The target was a bacterial protein annotated as thymidylate synthase, possibly a single domain of it. Its binding site combined an exposed strand with a neighboring, largely hydrophobic surface formed by helices.

Target sequence: MAAPNVSRALMITSVVVAAPDQVSADLAGEAVVLSLQTGKYYGLAQVAARIWELLKTPTRVAAIRDTIVQQFEVEPERCERDLLRFLHQLADQGLIEIRDGIDP

The binder was a nanobody, numbered here sequentially along its chain.

Starting sequence: QLQLVESGGGLVQAGGSLRLSCTASGRTGDAGWFRQGPGKEREFVASISGSGGRTYYADSVKGRFTISRDNAKNTLYLQMNSLKSEDTAVYYCAKIDLKILGSLGWFEIIPDVWGKGTRVTVSS

Folding the sequences together gives this model.
């Protein structure tokens, strides 16, 4: 049982998981979440909604990338770049936790 | 200035139903319902697109609440079924603006204009 990691650079080897305190809804693979850190609401659809589903359990970023590449048939390098940017944005809003080096 | 007026709140027993209405003084585009329970922060309940074609619900109300709209009347509705004591709150309708944040399908939901609220009390 590892403590949540304090602030780390987000990398493809990082383990990420959705933070526990959000309001979310899922209808036809879409979600709405509230950042308790910032008070802002976000809608997640399409690829972002699928990523959010994967984030419900601690997951390596590389595993998320591989799943999205397979399911949406996108270029792996572009997928990785967009994924890391998206996850960084989620972390900035307190919506995910970044955990140090522990494989799920 | 856009104004929103909620109605239809009241006292209802657990397991019961209630229908809220929100009448707007003009077009809202995307809109939604939020609620604030005793001692809690305001939370998202449901939203609906301007055309009515897309809806979103908080997990706590999914399957029990239905948002709809009648654009000819500038009115939003929230049908609340199978009510629980946890649903006790002041319910607010709001105009929502959406800000696209990226190509992956994510966006910020910005409540812009709020109604005054209508109280719903669910007794056991």
């Amino acid at each position: 049982m590892a403590a949540p990691n304090v602030s780390r650079a987000l990398m493809i080897t990082s383990v990420v998981v959705a933070a526990p305190d959000q309001v979310s809804a899922d209808l036809a693979g879409e979600a709405v979440v509230l950042s308790l850190q910032t008070g802002k609401y976000y809608g997640l659809a399409q690829v972002a909604a699928r990523i959010w589903e994967l984030l419900k359990t601690p997951t390596r970023v590389a595993a998320i990338r591989d799943t999205i590449v397979q399911q949406f048939e996108v270029e792996p390098e572009r997928c990785e770049r967009d994924l890391l940017r998206f996850l960084h944005q989620l972390a900035d809003q307190g919506l995910i936790e970044i955990r140090d080096g522990i494989d799920p | 200035q856009l104004q929103l007026v909620e109605s239809g709140g009241g006292l209802v027993q657990a397991g019961g139903s209630l229908r809220l209405s929100c009448t707007a003084s003009g077009r809202t585009g995307d809109a939604g319902w939020f609620r604030q329970g005793p001692g809690k922060e305001r939370e998202f309940v449901a939203s609906i697109s301007g055309s009515g074609g897309r809806t979103y619900y908080a997990d706590s109300v999914k399957g029990r609440f239905t948002i709809s709209r009648d654009n000819a009347k500038n009115t939003l509705y929230l049908q609340m079924n199978s009510l629980k004591s946890e649903d006790t709150a002041v319910y607010y309708c709001a105009k929502i603006d959406l800000k696209i944040l990226g190509s992956l399908g994510w966006f910020e939901i910005i409540p812009d204009v709020w109604g005054k609220g209508t109280r719903v009390t669910v007794s056991s």

All structures and binding outcomes described here were computational predictions, not measurements. Initially, binder Gly105, Phe107 and Ile109 made backbone hydrogen bonds with target Ala45, Gly43 and Tyr41, respectively, while binder Leu104 and Trp106 lay against the helices around target Phe86. Each candidate was built on, and compared with, the current lead, the best design up to that point.

## Candidate 1

L101W with G105Y was strongly disfavored by the calculation. Binder Leu101 had rested on target Tyr42, and binder Gly105 had bonded to the backbone of target Ala45. The candidate had no reliable binding geometry, so the damage could not be traced to either larger side chain.

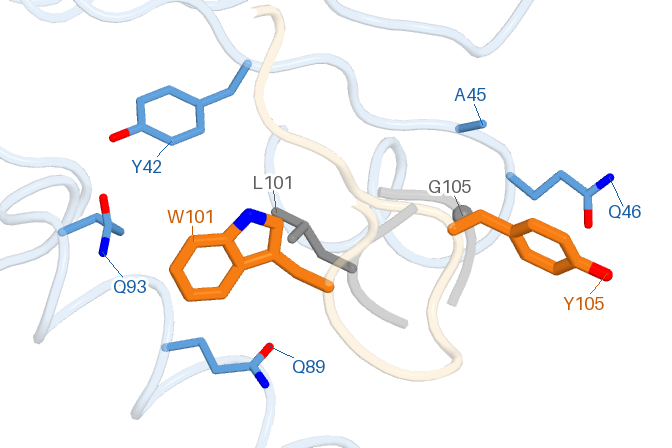
G105Y and L101W (old side chains gray, new ones orange) with target Tyr42, Ala45, Gln46, Gln89 and Gln93 (blue). Throughout, dashed lines are the polar contacts of just the one model drawn; the text goes by what most predictions agree on, which may be fewer bonds.

## Candidate 2

G105K and E108H sharply reduced predicted binding. Binder Glu108 had lain against target Lys40 and Tyr42, so an acid was removed near a lysine just as the glycine acquired a long, charged side chain. The modelled complex was too uncertain to show which mattered.

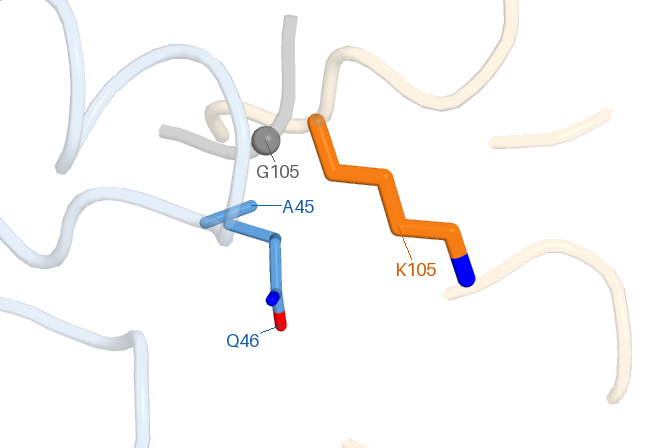
G105K beside target Ala45 and Gln46.

## Candidate 3

G105E with F107I made a far poorer predicted binder. Both positions had paired with the target backbone, at Ala45 and Gly43. The substitutions may have disturbed that pairing, but no dependable placement emerged, and the starting design remained the current lead.

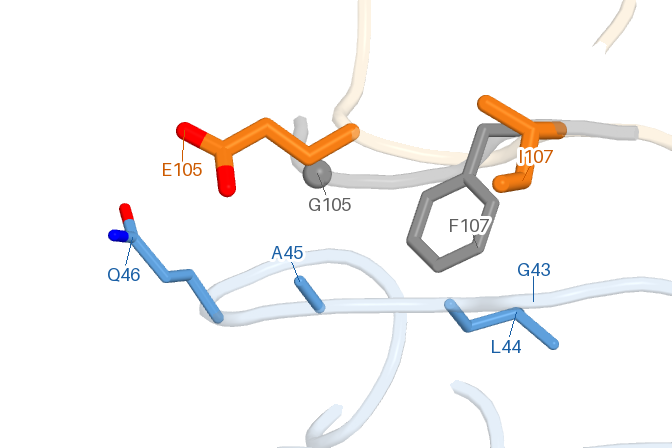
G105E and F107I along target Gly43, Leu44, Ala45 and Gln46.

## Candidate 4

L98I and W106F improved predicted binding, and both were carried forward. Binder Trp106 had contacted target Tyr42, Leu44, Phe86, Gln89 and Leu90. Phenylalanine gave up a hydrogen bond to target Gln89 but kept all these neighbors and added Gln93 and Leu95, suggesting that the smaller, nonpolar ring fitted this pocket better.

Elsewhere, binder Glu41 gained contact with target Leu34 and Leu36, while binder Leu104 lost its backbone bond to target Val47. Binder residue 98 made no lasting contact in either form, though it could have contributed indirectly.

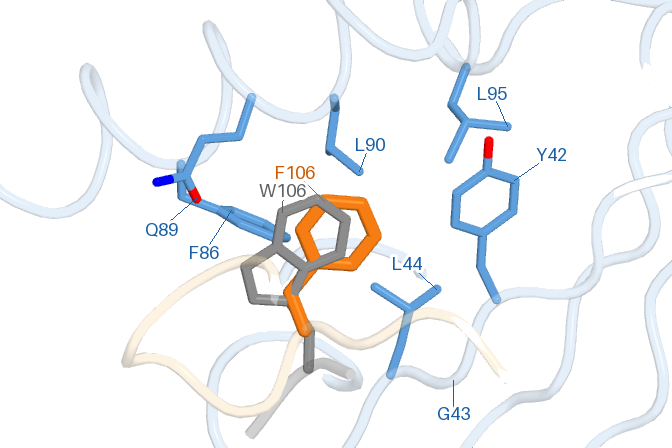
W106F among target Tyr42, Leu44, Phe86, Gln89, Leu90 and Leu95.

## Candidate 5

With L104I and F107R, computed binding went down. Binder Ile104 still met target Val47 and Phe86 but exchanged contact with Asp82 for Ala48, and binder Arg107 preserved the bond to target Gly43. Farther away, the backbone bond between binder Asp59 and target Asp26 disappeared. These modest shifts did not single out either substitution.

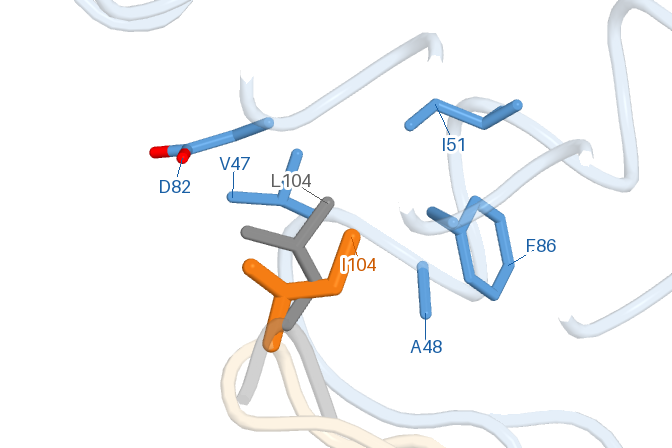
L104I among target Val47, Ala48, Ile51, Asp82 and Phe86.

## Candidate 6

F107I with E108I was heavily disfavored by the calculation. The original residues had lain on target Gly43 and Tyr42, respectively. Although isoleucine generally suits strands, this pair yielded no trustworthy complex from which to read a cause.

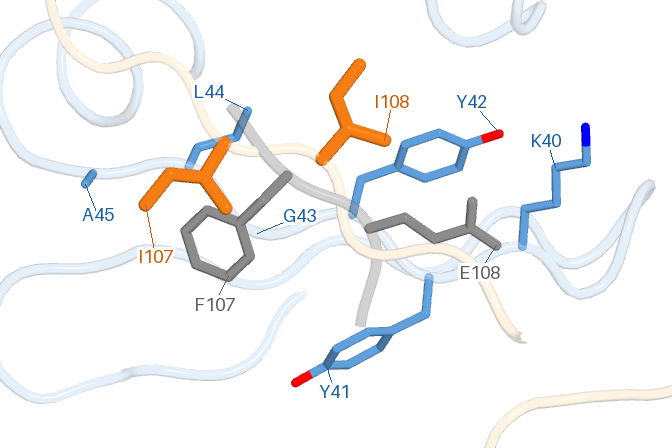
F107I and E108I along target Lys40 through Ala45.

## Candidate 7

G102S and G105F gave a poorer predicted binder. Binder Ser102 formed a hydrogen bond to target Gln89, which glycine had only grazed, and binder Phe105 kept its backbone bond while covering target Ala45 and Gln46. However, binder Leu104 lost its contact with target Val47 and its backbone bond to Ala48, a cost that may have outweighed the additions.

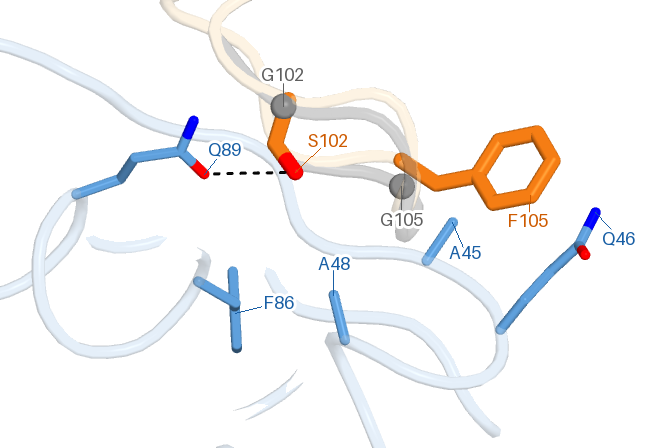
G105F and G102S with target Ala45, Gln46, Ala48, Phe86 and Gln89.

## Candidate 8

After F106P and F107H, computed binding fell steeply, and the binder could not be placed with confidence. Proline removed the aromatic ring that had filled the pocket around target Phe86 and also constrained the backbone. Either effect was a plausible cause, as was the histidine introduced opposite target Gly43.

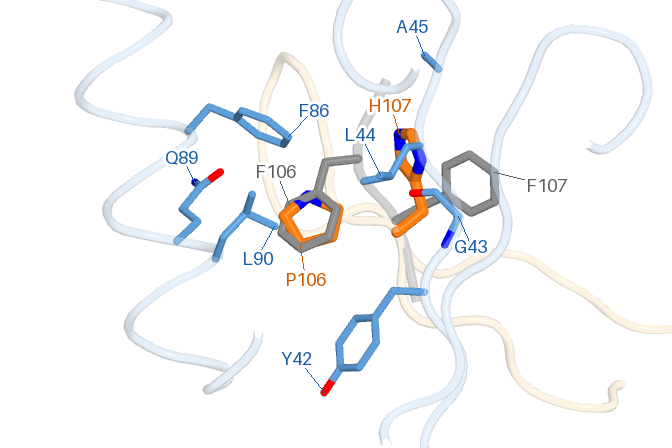
F106P and F107H with target Tyr42, Gly43, Leu44, Phe86 and Leu90.

## Candidate 9

F106W with F107P greatly reduced predicted binding and left no credible bound arrangement. Tryptophan had been accommodated in the starting design, so suspicion fell mainly on proline. It lacks an amide hydrogen and could have disrupted the backbone pairing of binder residue 107 with target Gly43.

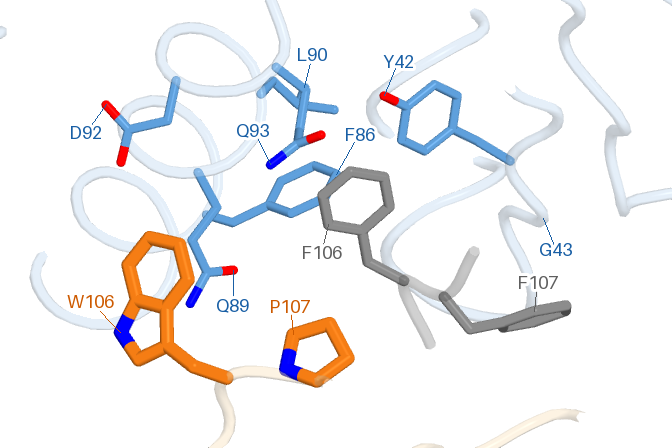
F106W and F107P laid onto the current lead's pose, with target Tyr42, Gly43, Phe86, Gln89 and Leu90.

## Candidate 10

G105W and P111M were disfavored by the calculation. Binder Trp105 retained the backbone bond, leaned on target Ala45 and Gln46, and hydrogen-bonded to the latter. Binder Met111 touched target Tyr41 as proline had. Binder Asp59 and Glu41, however, lost their hold on target Asp26 and Leu34, respectively, so local gains may have been paid for at a distance.

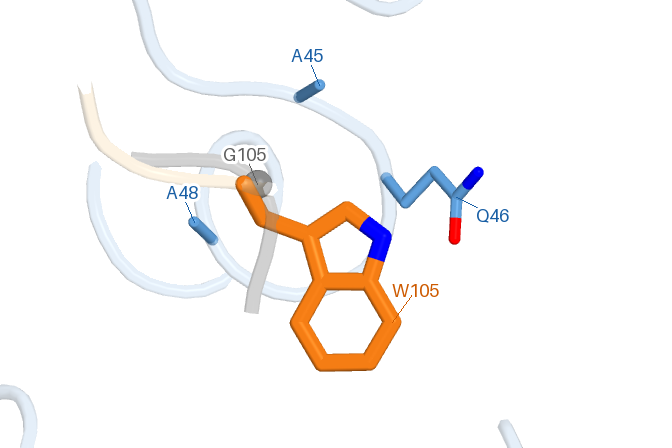
G105W beside target Ala45, Gln46 and Ala48.

## Candidate 11

R54S with D112L produced a better predicted binder, which became the current lead. Neither position held a steady target contact before or after; the starting salt bridge from binder Arg54 to target Glu30 had already lapsed. A close approach of like charges, binder Asp59 and target Asp26, was relieved, but binder Ile109 lost contact with target Tyr42 and Gly43. The contacts did not clearly explain the gain.

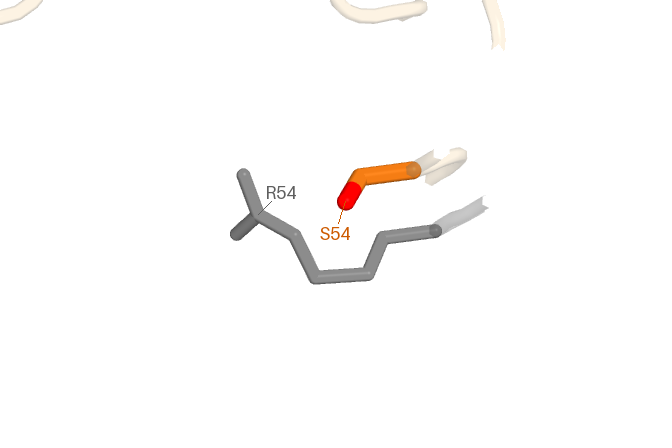
R54S, with no target residue near enough to be drawn.

## Candidate 12

L101W and E108D sent computed binding far down. Binder Leu101 had contacted target Tyr42 and Gln93 and made a backbone hydrogen bond to Gln89, none of which tryptophan maintained. Binder Asp108 still touched target Tyr42, but the nanobody shifted and its Phe106 lost target Gln89 and Gln93. The bulky indole may have fitted the pocket's rim poorly.

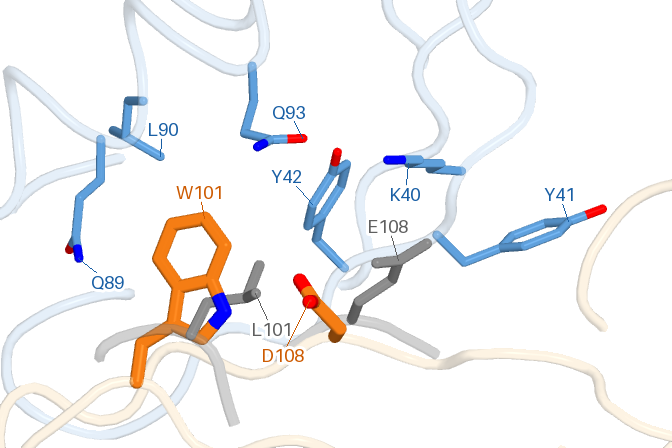
L101W and E108D with target Lys40, Tyr42, Gln89 and Gln93.

## Candidate 13

I98L and S103D reduced predicted binding. Binder residue 98 still had no steady target contact, and Asp103, like the serine before it, only brushed target Arg85. Opposite charges thus produced no salt bridge, and the contacts left the decline unexplained.

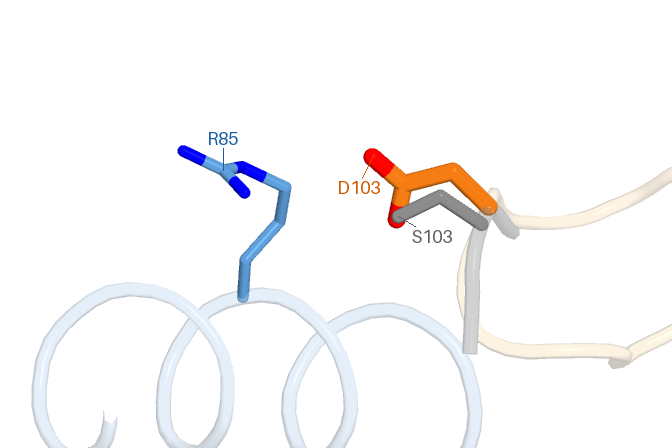
S103D near target Arg85.

## Candidate 14

With S103N and P111I, computed binding went up, and both substitutions joined the current lead. Binder Asn103 lightly touched target Asp82 and Gln89 as well as Arg85. Binder Ile111 took over proline's contact with target Tyr41, binder Trp114 now reached the same ring, and binder Ile109 regained target Tyr42. Fuller hydrophobic cover of the two tyrosines was a plausible reason, although neither substitution was tested alone.

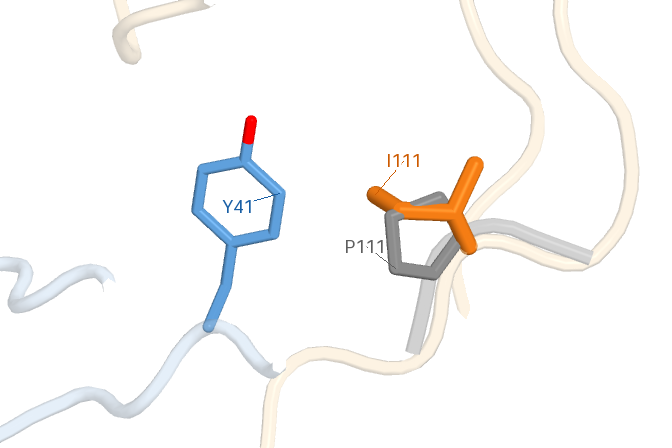
P111I beside target Tyr41.

## Candidate 15

L101Q with G105K was a much poorer predicted binder. Binder Gln101 kept the backbone bond to target Gln89 but lacked leucine's contacts with Tyr42 and Gln93. Binder Lys105 kept its backbone bond and lay on target Ala45 and Gln46. Meanwhile, binder Leu104 lost its bond to target Ala48, and binder Trp114 left target Tyr41, suggesting several simultaneous costs.

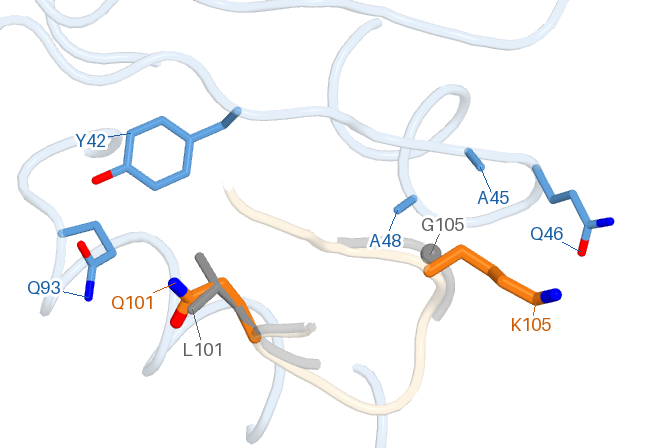
G105K and L101Q with target Tyr42, Ala45, Gln46, Ala48 and Gln93.

## Candidate 16

F107Y with I109Y was strongly disfavored by the calculation. Both backbone bonds to the target strand survived, and binder Tyr109 retained target Val32 and Tyr41 while losing Tyr42. Larger, more polar side chains may have suited this surface poorly, but the small change in contacts hardly accounted for so large a decline.

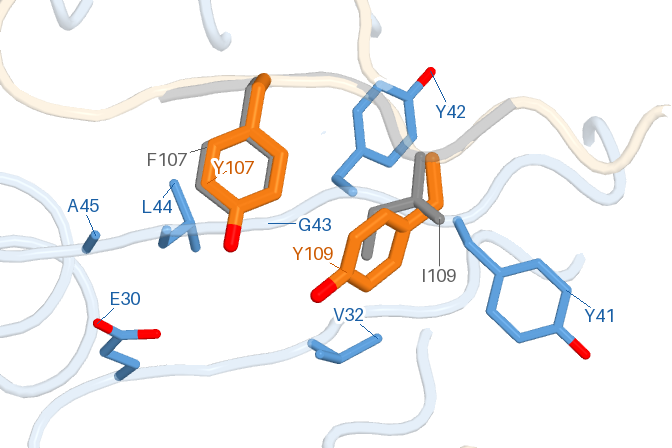
I109Y and F107Y with target Glu30, Val32, Tyr41, Tyr42 and Gly43.

## Candidate 17

N103T and G105A greatly reduced predicted binding. Binder Thr103 lost only a glancing contact with target Asp82. Binder Ala105 kept its backbone bond and added contact with target Ala45, yet the bond from binder Leu104 to target Ala48 vanished again. Even a methyl group may have unsettled this stretch of backbone.

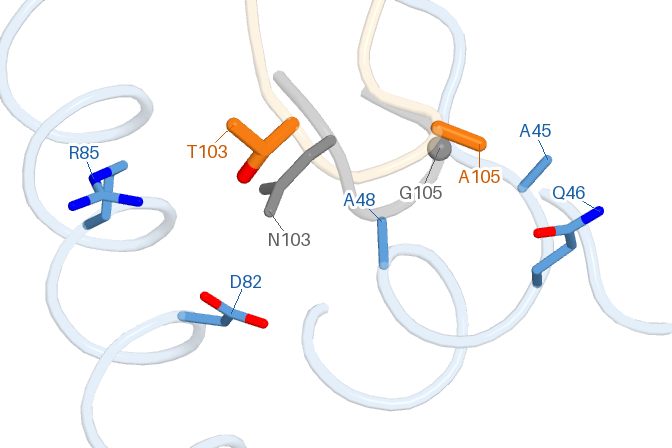
G105A and N103T with target Ala45, Gln46, Ala48, Asp82 and Arg85.

## Candidate 18

L101G and F107Y lowered computed binding, and the current lead stood. Binder Gly101 preserved the backbone bond to target Gln89 but had no side chain to cover Tyr42 and Gln93, a likely cost. Binder Tyr107 matched phenylalanine's contacts with target Gly43. A new hydrogen bond from binder Asn103 to the backbone of target Asp82 did not compensate.

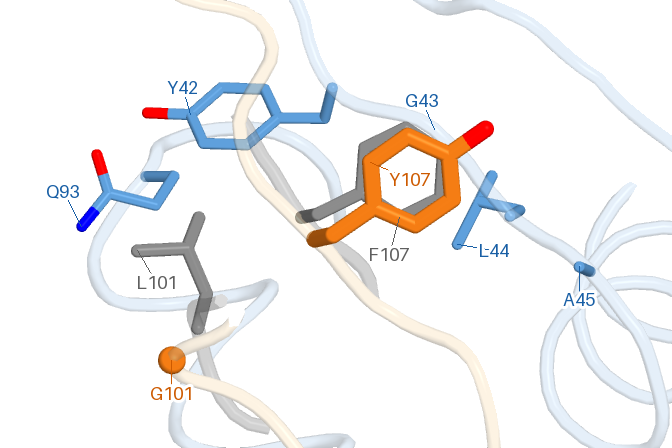
F107Y and L101G with target Tyr42, Gly43, Leu44, Ala45 and Gln93.

## The final design and its site

Candidate 14 was the best design overall, carrying R54S, L98I, S103N, W106F, P111I and D112L. It was a far better predicted binder than the starting nanobody, and its interface was modelled with confidence.

Final sequence: QLQLVESGGGLVQAGGSLRLSCTASGRTGDAGWFRQGPGKEREFVASISGSGGSTYYADSVKGRFTISRDNAKNTLYLQMNSLKSEDTAVYYCAKIDIKILGNLGFFEIIILVWGKGTRVTVSS

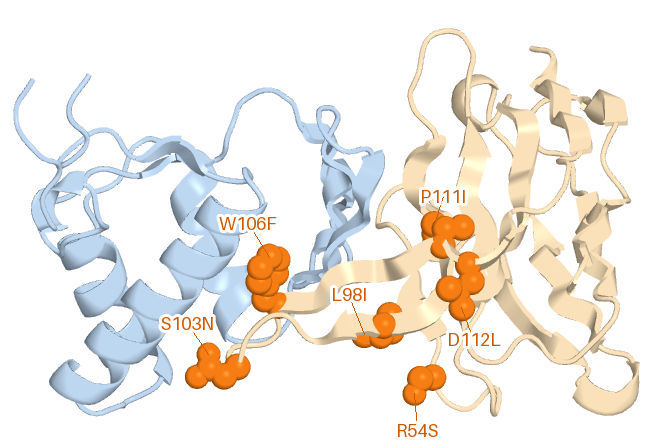
The whole final complex, with the target pale blue, the binder pale orange and side chains that differ from the start as orange spheres.

The predictions favored a binder loop that paired its backbone with the target, joining binder residues 104, 105, 107 and 109 to target Ala48, Ala45, Gly43 and Tyr41. Hydrophobic side chains completed the fit: binder Phe106 in the pocket around target Leu44, Phe86 and Leu90, binder Leu104 against target Val47 and Phe86, and binder Leu101 over target Tyr42. Along the strand, the preferred binder had phenylalanine at 107 and isoleucine at 109, with its Phe34, Ile111 and Trp114 gathered around target Tyr41.

Because substitutions came in pairs, preferences at single positions remained inferences. Still, every candidate that replaced binder Gly105, Phe107, Leu101 or Glu108 was disfavored. The predictions argued for keeping those residues, for avoiding proline at 106 and 107, and against adding side-chain contacts at the expense of backbone hydrogen bonds.